# Mutations in an antibody Fv modelled against glyoxalase

Target, glyoxalase: MREAIEELIRGLRESAVESRKEADKAFDSGDLGLSGFHKGQWHTFENTAIALEDLLSDHEEETQ

Starting Fv, heavy (HC) and light (LC) chains, each numbered sequentially: VH: QVHLVQSGAEVKEPGSSVTVSCKASGGNLSNLAVSWVRQAPGQGLEWMGGIIPSSGTATSAQRFQGRVTFTADESTTTVYMDLSSLRSDDTAVYYCARVFDDGGYYFGRRIAGYLDSWGQGTLVTVSS VL: EIVMTQSPATLSLSSGERATLSCRASRSVSWSVAWYQQKPGQAPRLLIYDANYLFTGFSARFAGSGSGTEFTLTISSLQSEDSAIYYCQQSYSSKGATFGQGTKVEIK

Predicted complex (target, then binder):
């Protein structure tokens, strides 16, 4: 379980980085709609990854 | 545009407590989260913690745990910061500030976000 | 816990010059960095969020960049109104925000 969640976190962070790069590229080309879409993706992936890390940390404390 | 208005300046003796109020008005107050930041004279900014009034969820920075309490009155959209056991190095301007609502979902982490609307500041002086 | 370190402490330049302010995080904070401008006697104002997005009410002369541990605020052509102290802040940690010590920008 823990290892599968850690792999999911890694995948979410990779997707966050890709989405952020696409948002910046779209912004630089003047496509503000596409930029906003990819920025929303970046926020979602990043915040989900952080929440999962916090959940793993909380359960680690409980097992102590 | 959300406006934050803080209570007036206070002069306190060492060992006492202070309560600073922060009333939010205007703009969209749904999903309001308020952080507190202090600034000693000539010094930088120090995050203290904050509160989400609708849920009562509060978080304190580690160095203030045990001395600071955040409370809220949702009916008046007012938040309070109580700091106890005051020392002369607690002399500072205390700011409340709204956490920037960028439309994102933060899974309860919003108190430590960016601060897009600030109160005018409240000077608390602890006599030496 | 995450320490934000700003440099230089003071940046003294002529009007029209390009200012470059640095902020370093003690560990990766992704793009979760903001910059604030504070003028004497005033509360700070949010200037840049998410590392490089300009907040409403500021000129495009201000630009943010960086990710991970290294971040930069650039002012492309200094104006007298830009004289202020600038703070960076991380919002990555669920344990709380932290600010850099500030960089004072002065116009000669």
């Amino acid at each position: 379980m823990r290892e599968a969640i850690e792999e999911l976190i890694r995948g979410l962070r990779e997707s966050a980085v890709e989405s952020r790069k696409e948002a910046d590229k779209a912004f630089d080309s003047g496509d503000l709609g596409l930029s906003g879409f990819h920025k929303g993706q970046w926020h979602t992936f990043e915040n989900t990854a952080i929440a999962l890390e916090d959940l793993l940390s909380d359960h680690e404390e409980e097992t102590q | 545009q959300v406006h934050l208005v803080q209570s007036g300046a206070e002069v306190k003796e060492p060992g006492s407590s202070v309560t600073v109020s922060c009333k939010a008005s205007g703009g969209n107050l749904s999903n309001l989260a308020v952080s507190w930041v202090r600034q000693a004279p000539g010094q930088g900014l120090e995050w203290m913690g904050g509160i989400i009034p609708s849920s009562g969820t509060a978080t304190s920075a580690q160095r203030f745990q045990g001395r600071v309490t955040f409370t809220a009155d949702e009916s008046t959209t007012t938040v309070y910061m109580d700091l106890s056991s005051l020392r002369s190095d607690d002399t500072a301007v205390y700011y409340c500030a709204r956490v920037f609502d960028d439309g994102g979902y933060y899974f309860g982490r919003r108190i430590a976000g960016y601060l897009d609307s600030w109160g005018q500041g409240t000077l608390v002086t602890v006599s030496s | 816990e995450i320490v934000m370190t700003q440099s230089p402490a003071t940046l003294s330049l002529s009007s029209g010059e390009r200012a470059t302010l640095s902020c370093r995080a003690s560990r990766s904070v992704s793009w979760s960095v903001a910059w604030y401008q504070q003028k004497p006697g005033q509360a700070p104002r949010l200037l840049i969020y998410d590392a490089n997005y300009l907040f409403t009410g500021f000129s495009a002369r201000f630009a943010g960049s960086g990710s991970g541990t290294e971040f930069t605020l650039t002012i492309s052509s200094l104006q007298s109104e830009d004289s202020a102290i600038y703070y960076c802040q991380q919002s990555y940690s669920s344990k709380g925000a932290t600010f850099g010590q500030g960089t004072k920008v002065e116009i000669k």

All structures and binding outcomes here are computed predictions, not measurements.

## Lysine in place of LC Tyr49

The first step mutates a framework tyrosine that only grazes target Lys39. Lysine is predicted to be damaging, and the parent sequence stays. It makes no steady contact, the pose shifts, and LC Asp50 loses its salt bridge to target Lys39, possibly because the added positive charge disturbs that pairing.

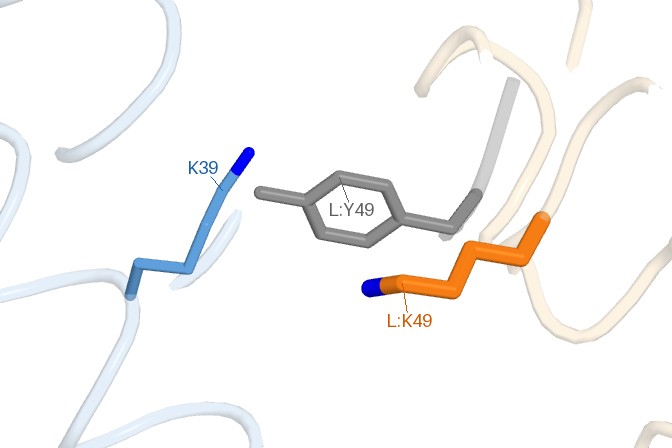
Lysine in place of LC Tyr49 near target Lys39, with the old side chain gray, the new one orange and target residues blue. Dashes in these pictures mark polar contacts in a single prediction; the text follows the consensus of the predictions, so the two can differ.

## Aspartate in place of LC Asn52

LC Asn52 hydrogen-bonds to target Arg20. The mutation is predicted to be damaging and is dropped. Aspartate forms a salt bridge with Arg20 but also sits near target Asp24, where repulsion may outweigh the gain.

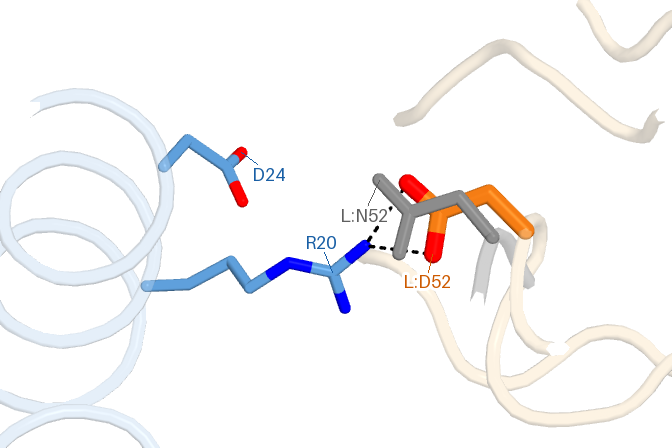
Aspartate in place of LC Asn52, with target Arg20 and Asp24.

## Valine in place of LC Trp31

LC Trp31 rests against target Val17, Arg20 and Trp42. Valine is predicted to be severely damaging, so tryptophan stays. No reliable pose emerges, suggesting that a small side chain cannot replace the broad ring as an anchor.

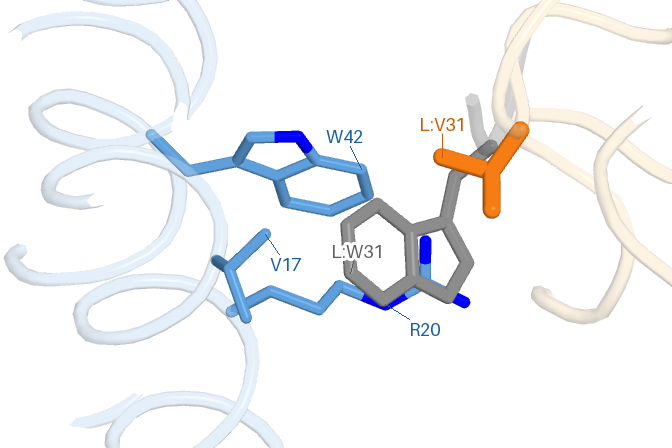
Valine in place of LC Trp31, with target Val17, Arg20 and Trp42.

## Tyrosine in place of LC Ser94

LC Ser94 hydrogen-bonds to target Asp54. This step is predicted to be damaging and is discarded. Tyrosine lies against target Ala51 and Asp54, with a backbone hydrogen bond to the latter, so the contacts do not explain the loss.

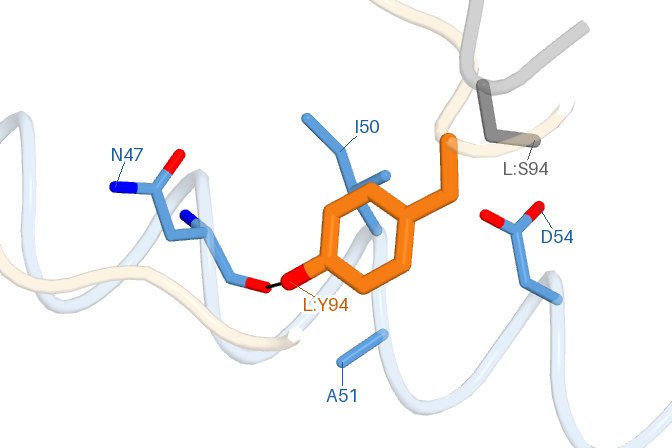
Tyrosine in place of LC Ser94, with target Asn47, Ile50, Ala51 and Asp54.

## Tryptophan in place of LC Tyr92

LC Tyr92 hydrogen-bonds to target Arg13 and packs against target Ile50. The larger ring is predicted to be damaging, leaving the parent sequence unchanged. Tryptophan leans on Arg13 but keeps neither original interaction, which probably accounts for the decline.

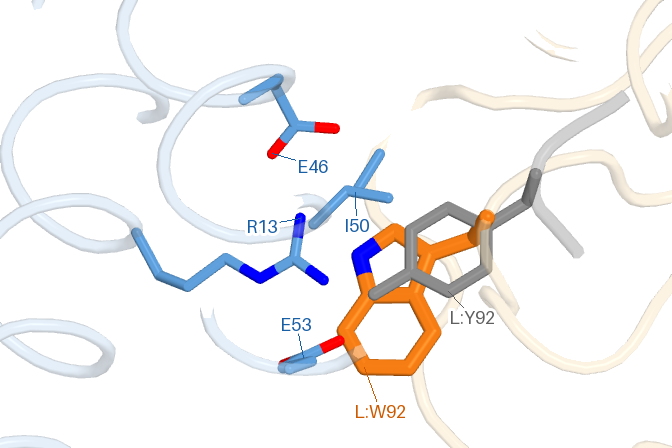
Tryptophan in place of LC Tyr92, with target Arg13, Glu46, Ile50 and Glu53.

## Lysine in place of LC Ser32 and arginine in place of LC Ser94

LC Ser32 has no steady target contact, while LC Ser94 hydrogen-bonds to target Asp54. The pair is predicted to be advantageous and enters the parent sequence.

LC Lys32 packs against target Trp42 and Ile50 and hydrogen-bonds to target Asn47. LC Arg94 lies along target Ile50 and Ala51 and forms a salt bridge with Asp54. Both side chains plausibly help by covering nonpolar surface with their stems while their tips reach polar partners, but neither can be credited alone.

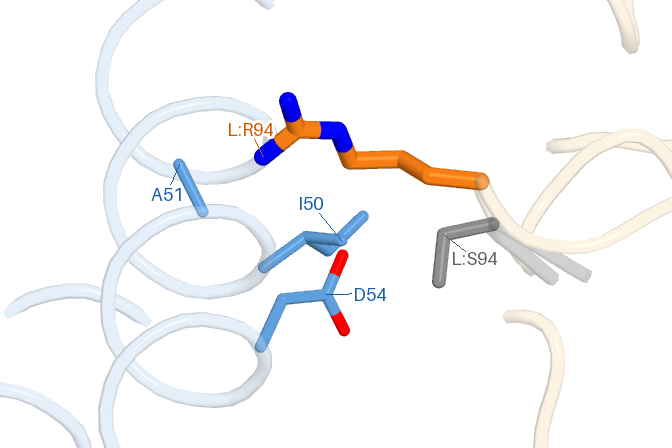
Arginine in place of LC Ser94, with target Ile50, Ala51 and Asp54.

## Histidine in place of HC Tyr105 and leucine in place of LC Ala51

HC Tyr105 makes a backbone hydrogen bond with target Asn47, and LC Ala51 just brushes target Arg20. Together the mutations are predicted to be severely damaging, and neither is kept. The complex has no dependable pose, so the cause cannot be assigned to either one.

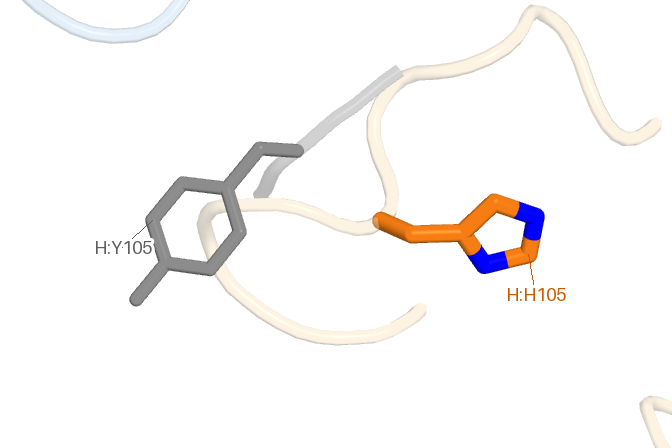
Histidine in place of HC Tyr105.

## Isoleucine in place of HC Asp102

HC Asp102 has only marginal contact with target His43. Isoleucine is predicted to be damaging and is not adopted. It packs against His43, but the bond from HC Tyr105 to target Asn47 and the salt bridge from LC Asp50 to target Lys39 disappear. These losses may outweigh the new packing.

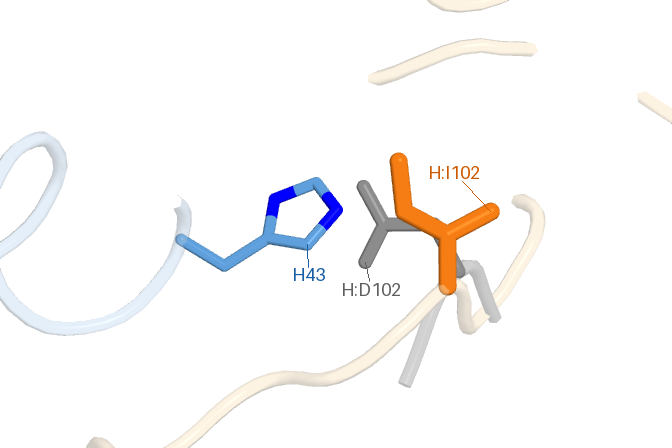
Isoleucine in place of HC Asp102, with target His43.

## Lysine in place of LC Asn52

This step returns to the asparagine that hydrogen-bonds to target Arg20. Lysine is predicted to be advantageous and joins the parent sequence. It reaches target Asp24 and Phe27 and forms a salt bridge with target Asp28. LC Tyr53 gains packing against Arg20, although LC Asp50 loses its bridge to target Lys39. Taken with the aspartate result, this suggests that the acidic patch favors a long, positive side chain.

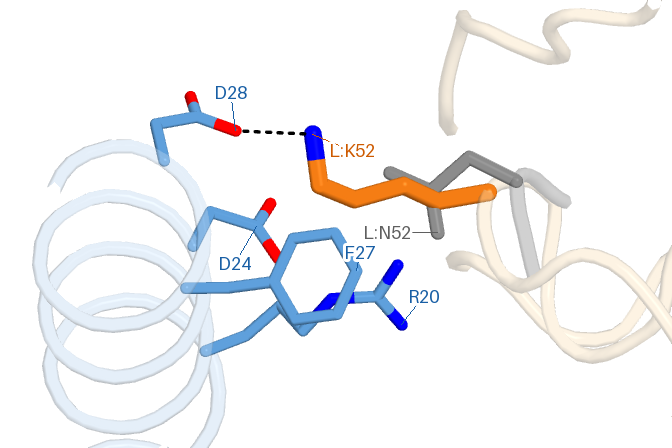
Lysine in place of LC Asn52, with target Arg20, Asp24, Phe27 and Asp28.

## Tryptophan in place of LC Tyr92, with LC Lys32, Lys52 and Arg94 present

In the updated parent sequence, LC Tyr92 still contacts target Arg13 and Ile50. Tryptophan is again predicted to be damaging and is set aside. This time it keeps the Ile50 packing, which points to the missing Arg13 hydrogen bond as a likely cost in both cases.

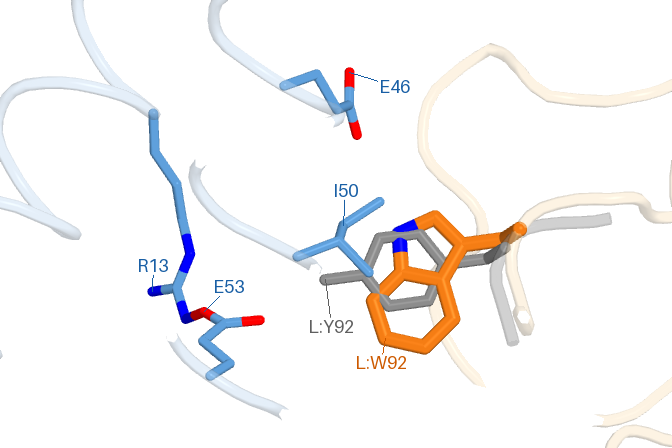
Tryptophan in place of LC Tyr92, with target Arg13, Glu46, Ile50 and Glu53.

## Phenylalanine in place of LC Asp50

LC Asp50 packs against target Trp42 and makes a backbone hydrogen bond with target Arg20. The mutation is predicted to be severely damaging, so aspartate remains. Phenylalanine preserves both interactions and adds packing against target His43. The contacts give no clear explanation, though a bulky, uncharged ring may suit the basic surroundings poorly.

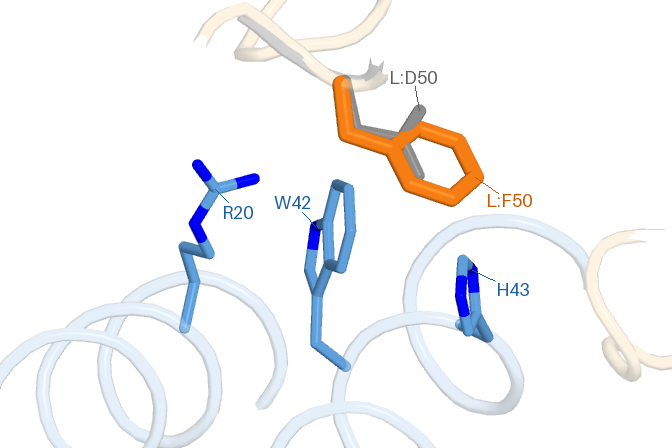
Phenylalanine in place of LC Asp50, with target Arg20, Trp42 and His43.

## Threonine in place of LC Tyr92

This step shortens the side chain that spans target Arg13 and Ile50. It is predicted to be damaging and is not carried forward. Threonine makes no lasting contact, and LC Lys32 also loses Ile50. A hydroxyl apparently does little here without the ring's reach.

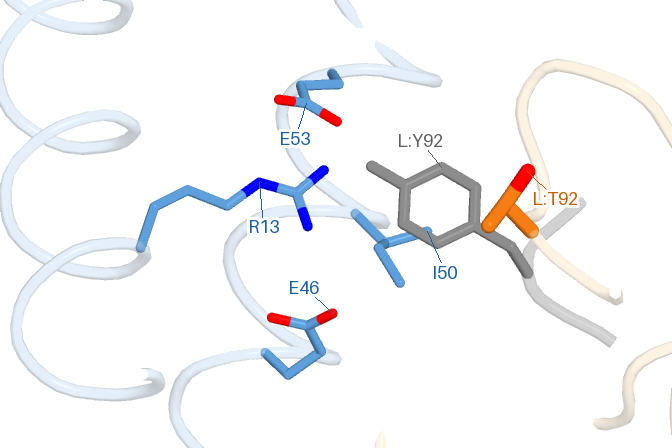
Threonine in place of LC Tyr92, with target Arg13, Glu46, Ile50 and Glu53.

## Glutamate in place of LC Asp50

Here the acid that contacts target Arg20 and Trp42 is lengthened by one carbon. Glutamate is predicted to be damaging, though less so than phenylalanine, and is discarded. It keeps both contacts and adds a salt bridge to target Lys39 and a hydrogen bond to target His43. These gains leave the result unexplained, although both replacements are larger than aspartate, so size may matter.

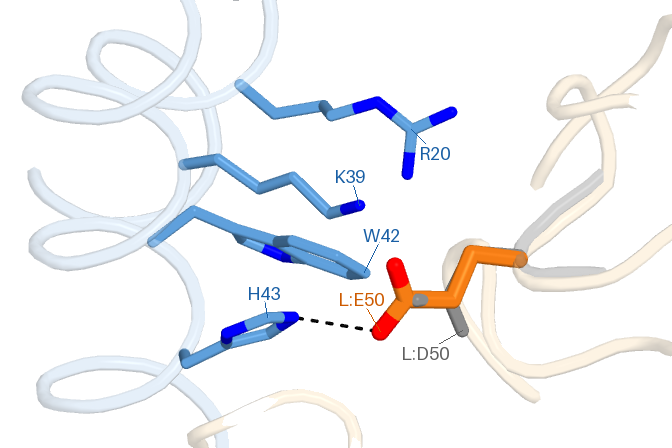
Glutamate in place of LC Asp50, with target Arg20, Lys39, Trp42 and His43.

## Glutamate in place of HC Tyr105

HC Tyr105 meets target Asn47 through a backbone hydrogen bond. Glutamate is predicted to be tolerated, with no clear gain, so the parent sequence keeps tyrosine. The new residue scarcely reaches Asn47, suggesting that neither the ring nor that bond is essential.

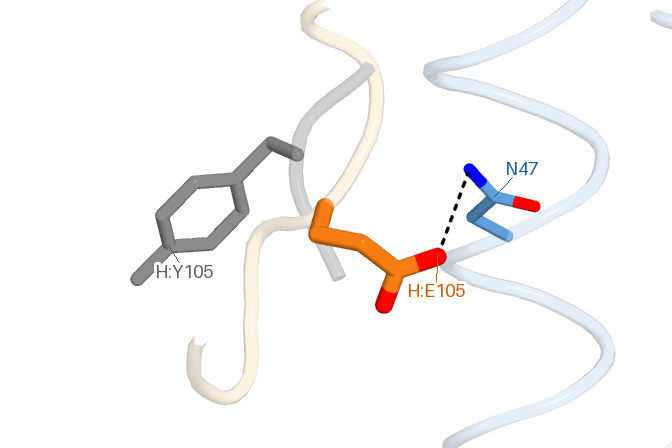
Glutamate in place of HC Tyr105, with target Asn47.

## Phenylalanine in place of LC Trp31

A smaller aromatic ring replaces the one covering target Val17, Arg20 and Trp42. This mutation is predicted to be severely damaging and is dropped. Phenylalanine retains Arg20 and Trp42 but misses Val17, and LC Lys32 loses target Ile50. As with valine, the site seems to need tryptophan's full breadth.

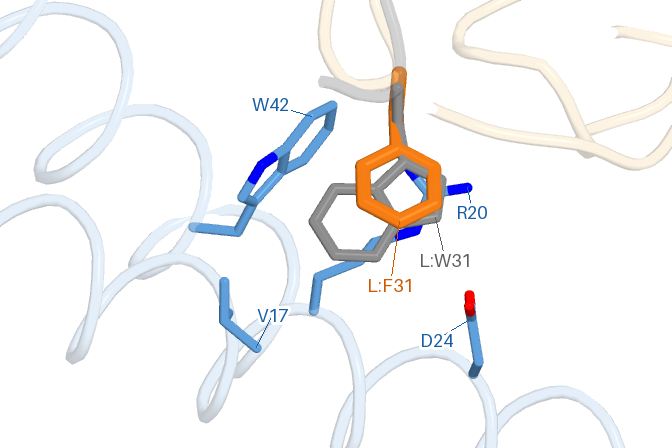
Phenylalanine in place of LC Trp31, with target Val17, Arg20, Asp24 and Trp42.

## Tryptophan in place of HC Phe107

HC Phe107 sits against target Thr48 and Ala51. Tryptophan is predicted to be tolerated but no better, and phenylalanine stays. The packing persists and a hydrogen bond to Thr48 appears, so the site seems to accept either ring without rewarding the extra bond.

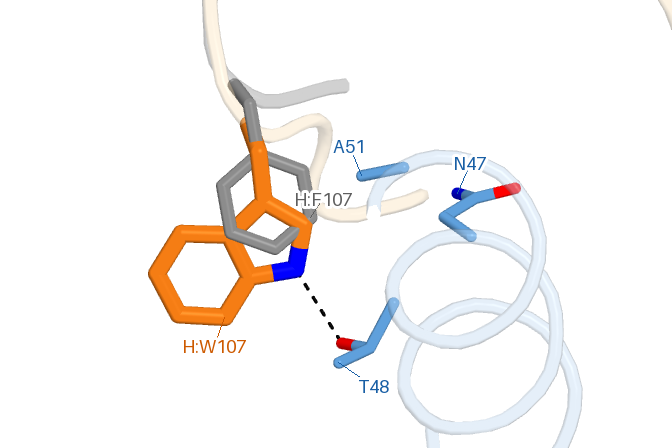
Tryptophan in place of HC Phe107, with target Asn47, Thr48 and Ala51.

## Arginine in place of LC Lys95

LC Lys95 has no stable contact with the target. Arginine is predicted to be advantageous and is kept. It forms a salt bridge with target Asp58, while packing is gained between LC Lys32 and target Trp42 and between LC Arg94 and target Ala51. Since the charge is unchanged, the benefit probably comes from arginine's longer reach and broader hydrogen-bonding head.

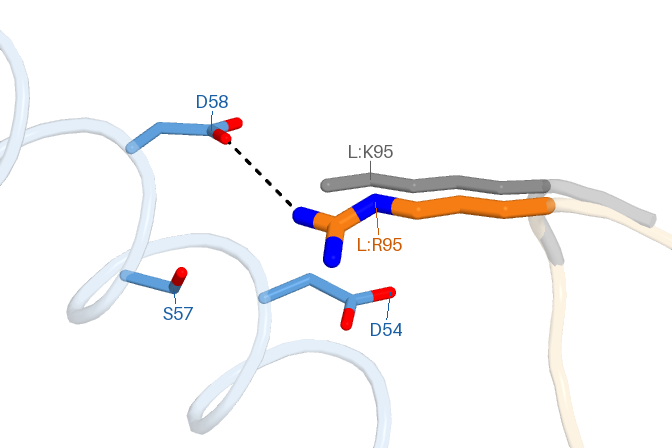
Arginine in place of LC Lys95, with target Asp54, Ser57 and Asp58.

## The final design and what the target favors

The best design carries LC Lys32, Lys52, Arg94 and Arg95. It is predicted to bind far better than the starting Fv, with moderate confidence in the modelled interface.

Final sequence: VH: QVHLVQSGAEVKEPGSSVTVSCKASGGNLSNLAVSWVRQAPGQGLEWMGGIIPSSGTATSAQRFQGRVTFTADESTTTVYMDLSSLRSDDTAVYYCARVFDDGGYYFGRRIAGYLDSWGQGTLVTVSS VL: EIVMTQSPATLSLSSGERATLSCRASRSVSWKVAWYQQKPGQAPRLLIYDAKYLFTGFSARFAGSGSGTEFTLTISSLQSEDSAIYYCQQSYSRRGATFGQGTKVEIK

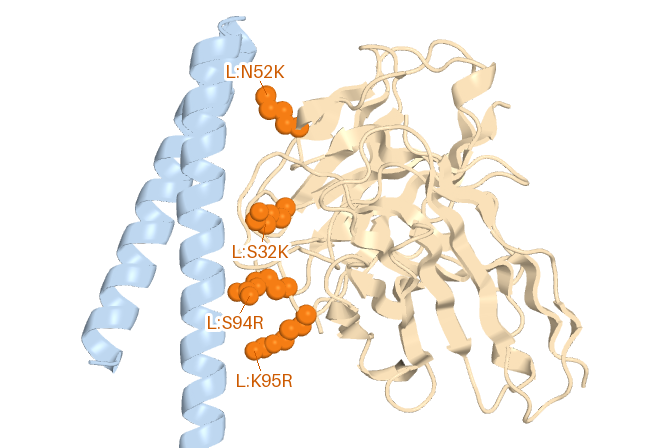
The final complex, with the target pale blue, the binder pale orange and side chains that differ from the start as orange spheres.

The predictions favor long, positive side chains facing the acidic residues of this helical surface: LC Lys52 at target Asp24 and Asp28, LC Arg95 at target Asp58, and LC Arg94 at target Asp54. The last is supported only together with LC Lys32, which lies against target Trp42, Asn47 and Ile50.

They also favor keeping LC Trp31 over target Val17, Arg20 and Trp42, LC Tyr92 between target Arg13 and Ile50, and the short LC Asp50 beside target Arg20 and Trp42. The heavy chain looks more permissive at position 107, which accepts phenylalanine or tryptophan against target Thr48 and Ala51, and at position 105, which accepts glutamate.

The predictions argue against shrinking LC Trp31, enlarging LC Asp50, placing an acid at LC position 52, and using lysine at LC position 49, tyrosine at LC position 94 or isoleucine at HC position 102. Added contacts, even salt bridges, do not by themselves ensure better predicted binding.